Client: The target is an FeS cluster biogenesis domain-containing protein.

Target sequence: MIKLTESAVAKVAALARKESDKPFLRVGIAGGGCNGLSYKMRFVEAARKGDIFVDFGGAQVIVDSKSALYLKGTHLDYSDALISGGFKFSNPNATSSCSCGESFSV

Starting binder: MEKRAKKKIKKIAKKIIKELGLEFDEKTLKFMKEKDHIIGSFLVTKDIDMADKVIEKVIEIAKEGKTRVNGYINMKKGIYVFLYQNIYDQ

Computed backbone of the complex, before any changes:
């Protein structure tokens, strides 16, 4: 299961409040990242049938069932740092981690 | 027709719980009607550490195609499953 840090939860909640018609963060996997997969995230207005809903106590996250297996052990963090800040995906069980930048779609 | 859909949902819910090695709290099984469907929801477990096992079971049930299914993980309340049955299906 994907996990969010406290800072990621807070940031997602703040962004969801700004986009009141799209309160759910959809997280998924696409090809082309550091390990042949890249992370995708965007705010959406609703989940579809077959999705996995995760409520982190302020951040409501949607993952399709196929992506859920690939996101096992993945952490989503957020940093306010000016140089390397933003959302960051990592897997602490990997020998290396890839800092894929935040990506938002409409 | 609704009674048949509820019976099928309950049967699938019992299967899910049994295959996870858990005890079914049938009092958490609740039904809602939405257009042509019955939606059944139930608590699977309060143990959040079981989330990956529950997700794998949800995927397995979805692949069987007998019901549409969603997982709902609340970090404080526990892990729920939602099952959908068309009231006109046999």
């Amino acid at each position: 299961m994907i996990k969010l840090t406290e800072s990621a939860v807070a940031k997602v909640a703040a962004l969801a409040r700004k986009e009141s018609d799209k309160p759910f963060l959809r997280v998924g996997i696409a090809g082309g990242g550091c390990n042949g997969l890249s992370y995708k995230m965007r705010f959406v207005e609703a989940a579809r049938k077959g999705d996995i809903f995760v409520d982190f106590g302020g951040a409501q996250v949607i993952v399709d069932s196929k992506s859920a297996l690939y996101l096992k052990g993945t952490h989503l963090d957020y940093s306010d740092a000016l140089i390397s800040g933003g959302f960051k995906f990592s897997n602490p069980n990997a020998t290396s981690s890839c800092s894929c930048g935040e990506s938002f779609s409409v | 027709m609704e009674k048949r859909a509820k019976k099928k949902i309950k049967k699938i819910a019992k299967k899910i719980i049994k295959e996870l090695g858990l005890e079914f709290d049938e009092k958490t099984l609740k039904f809602m009607k939405e257009k042509d469907h019955i939606i059944g929801s139930f608590l699977v477990t309060k143990d959040i550490d079981m989330a990956d096992k529950v997700i794998e079971k949800v995927i397995e049930i979805a692949k069987e195609g007998k019901t549409r299914v969603n997982g709902y993980i609340n970090m404080k309340k526990g892990i729920y499953v939602f099952l959908y049955q068309n009231i006109y299906d046999q």

Consultant: All structures and binding effects here are predictions rather than measurements, and may be mistaken.

Client: What does G71I do in the binder's third strand?

Consultant: Predicted affinity is far higher, so this mutant becomes the reference, the design that further mutations build on. Glycine already forms backbone hydrogen bonds with target D51 and F53. Isoleucine keeps them and adds a side chain against target I52. That hydrophobic contact probably outweighs those lost elsewhere, with target L69 and K49.

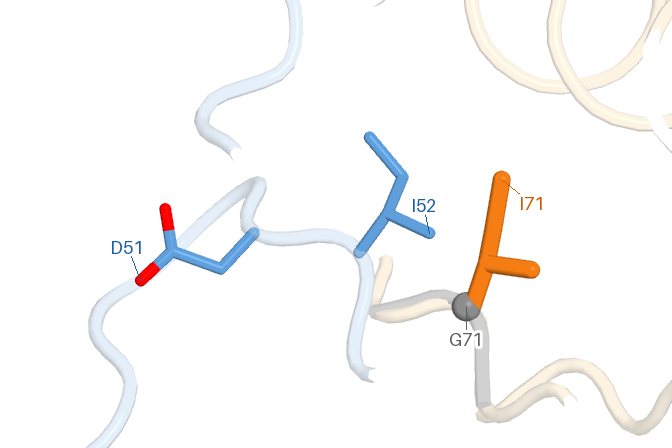
G71I beside target D51 and I52, with the old side chain gray, the new one orange and target residues blue. Throughout, dashed lines are the polar contacts of just the one model drawn; the discussion ignores those that don't recur across predictions.

Client: And I71W at the same position?

Consultant: It comes out far behind in the prediction, with no reliable placement on the target. Tryptophan may be too bulky for the space beside target I52. I71 stays.

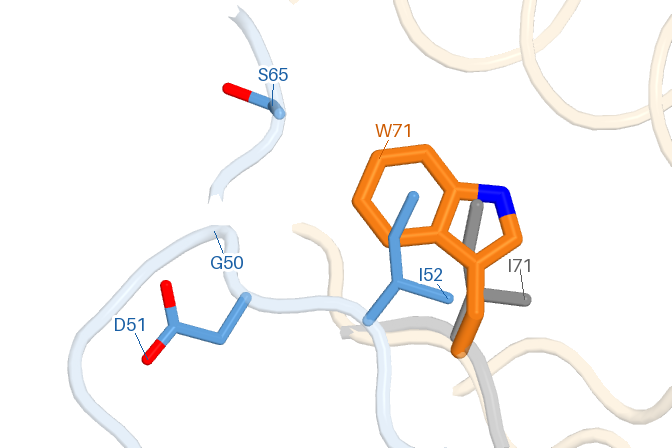
I71W with target G50, D51, I52 and S65.

Client: What about K15R in the first helix?

Consultant: Predicted affinity is about the same, and the reference stands. Neither side chain makes lasting contact with the target, although binder I59 regains its contact with target L69.

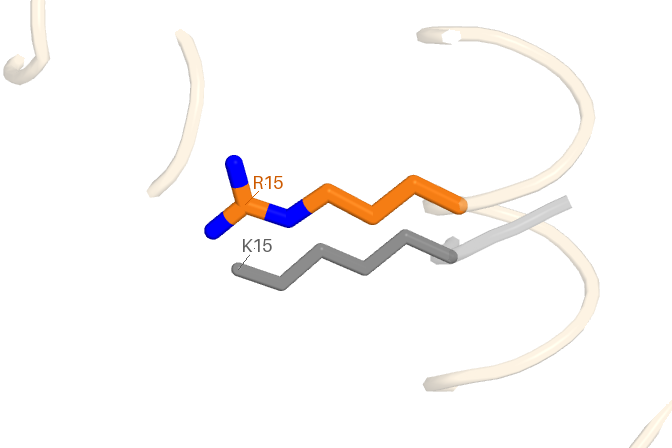
K15R, with no target residue near enough to draw.

Client: How does V69F fare in the third strand?

Consultant: This mutant is predicted to bind more tightly and becomes the reference. The backbone hydrogen bond to target G50 remains, while the ring now rests against target G50 and S65, plausibly covering surface that valine cannot reach. Binder I59 also meets target L69 again.

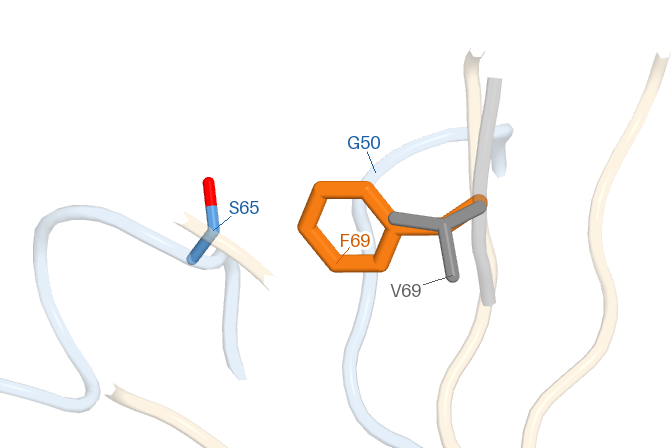
V69F with target G50 and S65.

Client: Suppose A51V in the second helix comes with R68E in the third strand?

Consultant: The predicted effect is neutral, so neither is kept. Valine touches target M1 just as alanine does. Glutamate replaces a positive charge near target K49 and forms a salt bridge with it, but binder D52 loses its packing against target M1, and binder I73 against target I52. Gains and losses may cancel.

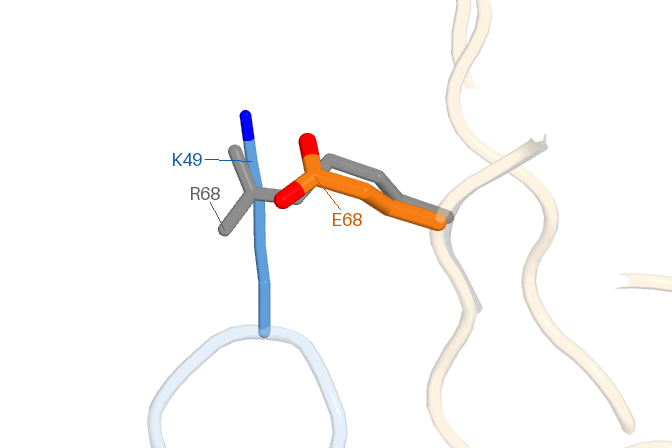
R68E beside target K49.

Client: What about I71L with I73V, both in the third strand?

Consultant: Predicted affinity is lower, and both isoleucines stay. The backbone bonds survive and leucine still meets target I52, but valine does not reach it. Binder F69 also loses its packing with target G50 and S65, and binder M75 with target M1. The strand seems to fit less snugly, though this pair cannot show which mutation is responsible.

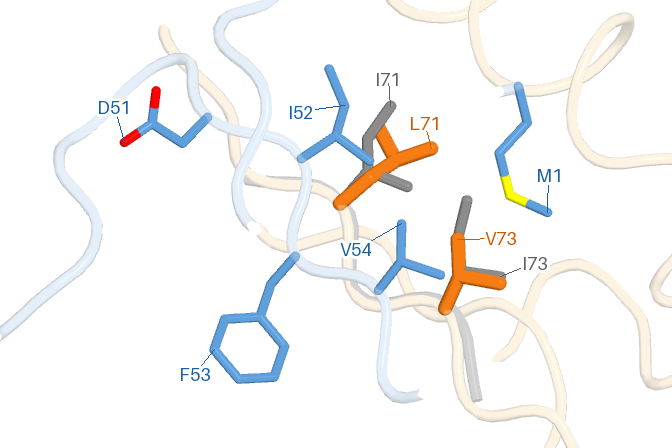
I71L and I73V with target M1, D51, I52, F53 and V54.

Client: And I59N in the second helix, together with F69N?

Consultant: The predicted effect is negative, so the reference holds. Binder I59 lies against target S65 and L69, whereas N59 only grazes S65. Binder N69 keeps the backbone bond to target G50 but loses the ring's packing. Together, these smaller, polar side chains probably cover the patch too poorly.

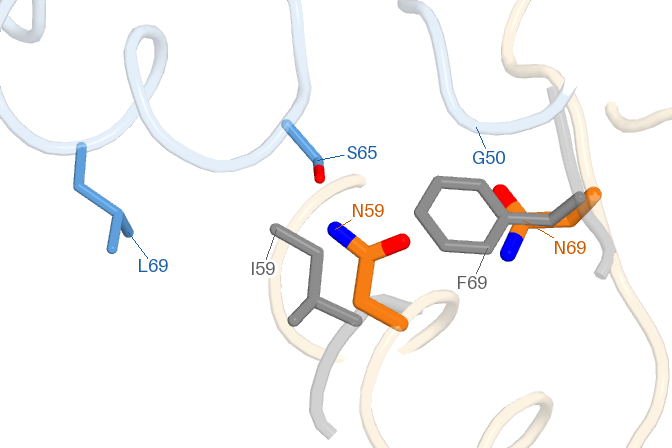
I59N and F69N with target G50, S65 and L69.

Client: What happens with A51K plus M75N, in the loop after the third strand?

Consultant: That mutant is predicted to bind far more weakly and is dropped. Binder M75 nestles against target M1 and F56 and makes a backbone bond with target D55. Asparagine merely brushes D55, although binder N74 gains a hydrogen bond there. Lysine still touches target M1 but brings a charge near it. Lost hydrophobic packing is a likely cause, though either mutation could contribute.

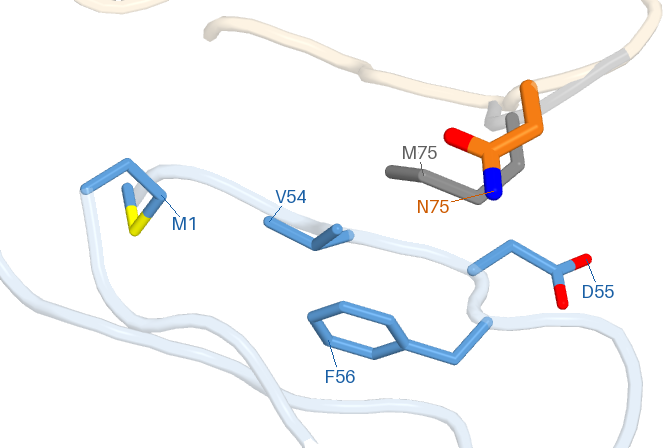
M75N with target M1, V54, D55 and F56.

Client: Back in the third strand, what does N70S do?

Consultant: It comes out behind in the prediction, so N70 stays. Asparagine hydrogen-bonds to the backbone of target R48 and D51. Serine bonds to target G50 instead, perhaps being too short to bridge the original partners, and binder F69 and I73 lose some packing.

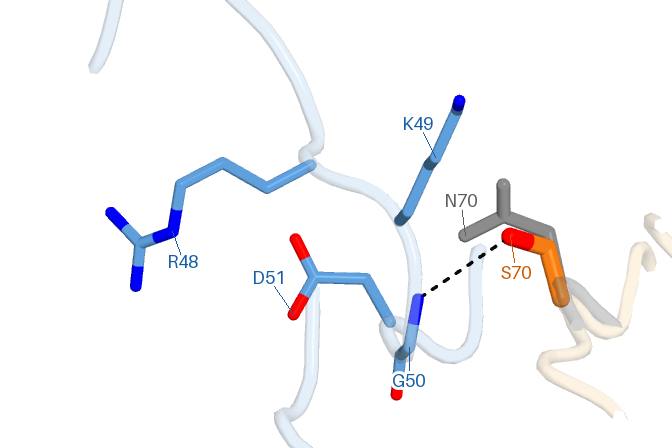
N70S with target R48, K49, G50 and D51.

Client: How does I71W fare now that F69 is present?

Consultant: Predicted affinity is again far lower, and the reference is unchanged. No dependable bound arrangement emerges, so crowding near target I52 remains only an inference.

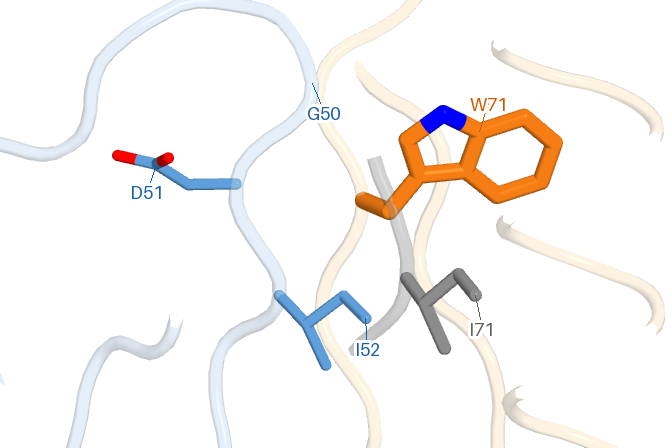
I71W with target G50, D51 and I52.

Client: What about R68Y?

Consultant: It comes out level in the prediction and is not kept. Tyrosine lies against target K49 as arginine does, without the positive charge. Removing that repulsion alone appears to bring little.

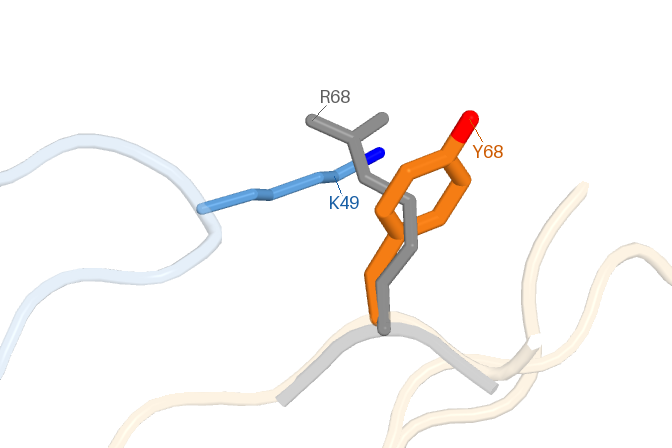
R68Y beside target K49.

Client: And R68D combined with H37E in the second strand?

Consultant: The predicted effect is positive, and both mutations enter the reference. Binder H37 hardly reaches target K49, whereas E37 forms a salt bridge with it. Binder D68 stays against that lysine, replacing a like charge with an opposite one. A more acidic setting probably suits K49, though the pair does not separate the contributions.

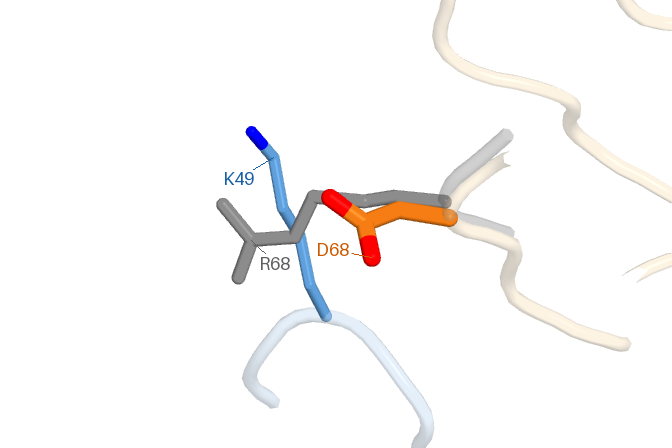
R68D beside target K49.

Client: What does D68H do from there?

Consultant: Predicted affinity is essentially unchanged, so D68 stays. Histidine also rests against target K49. A negative charge at binder position 68 thus seems dispensable, which suggests that E37 matters more in the preceding pair.

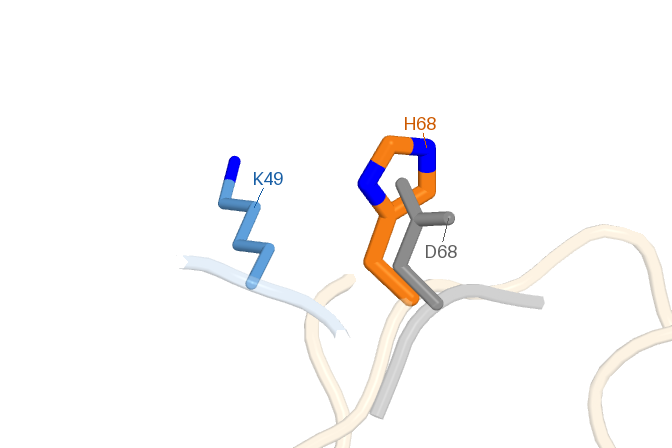
D68H beside target K49.

Client: How about N70D?

Consultant: This mutant is predicted to bind more weakly, and N70 is retained. Like serine, aspartate trades the bonds to target R48 and D51 for bonding to the backbone of G50. It matches asparagine in size, so length alone is not enough. The amide's ability to donate hydrogen bonds probably matters.

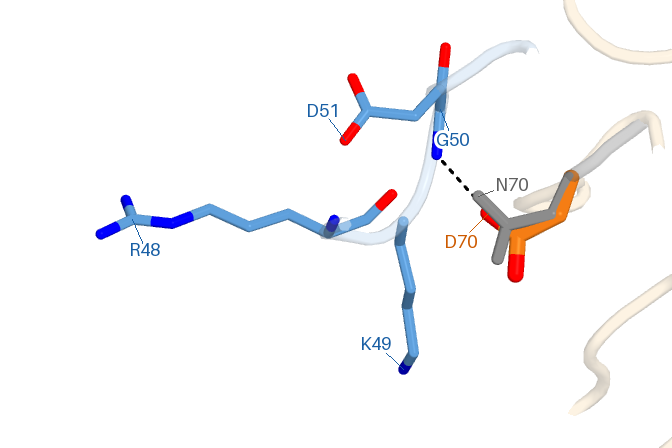
N70D with target R48, K49, G50 and D51.

Client: And I71Q?

Consultant: The predicted effect is strongly negative, so I71 stays. The binder has no convincing position on the target. Glutamine's polar end is presumably a poor partner for the hydrophobic side chain of target I52.

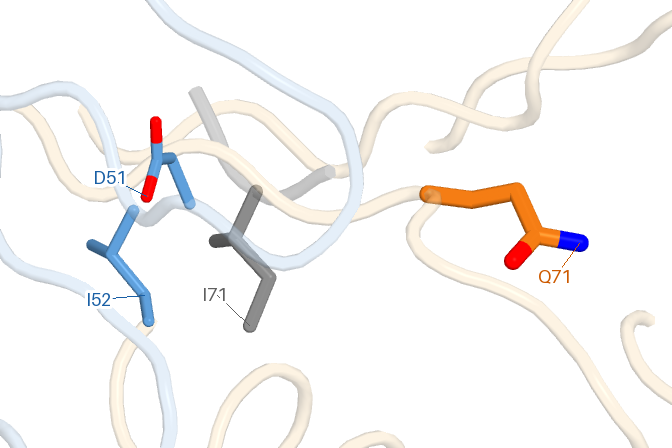
I71Q laid onto the earlier design's pose, with target D51 and I52.

Client: What does I73V do by itself?

Consultant: It comes out about even in the prediction, leaving the reference as it is. Valine loses target I52 but keeps the packing with target M1 and V54 and the backbone bonds to F53 and D55. This points to I71L, or the combination, as the trouble in the earlier pair, although the reference has changed since.

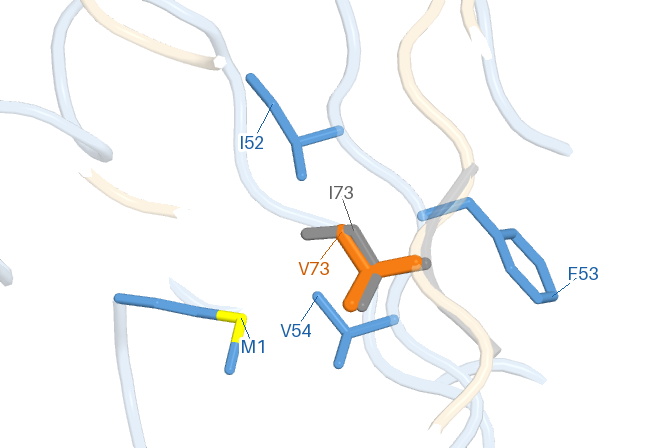
I73V with target M1, I52, F53 and V54.

Client: Which design is best overall?

Consultant: The one carrying H37E, R68D, V69F and G71I. Its predicted affinity is far higher than the starting binder's, and its interface is modelled with confidence.

Final binder: MEKRAKKKIKKIAKKIIKELGLEFDEKTLKFMKEKDEIIGSFLVTKDIDMADKVIEKVIEIAKEGKTDFNIYINMKKGIYVFLYQNIYDQ

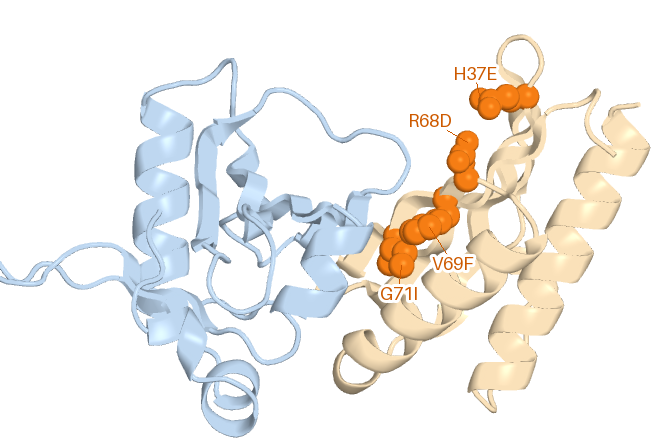
The whole final complex, with the target pale blue, the binder pale orange and side chains that differ from the start as orange spheres.

Client: So what does this target want from a binder?

Consultant: The predictions favor a strand that pairs with the target backbone from G50 to D55, reinforced by hydrophobic side chains. The clearest preference is isoleucine at binder position 71, against target I52. Phenylalanine suits position 69, over target G50 and S65, and asparagine suits 70, bonding to the target backbone. Position 73 accepts isoleucine or valine.

Paired mutations also support keeping binder I59 against target S65 and L69, keeping binder M75 against target M1 and F56, and offering target K49 an acidic partner, probably at binder position 37. Position 68 is tolerant. The predictions disfavor glycine, tryptophan or glutamine at 71, serine or aspartate at 70, and polar replacements across the hydrophobic patches.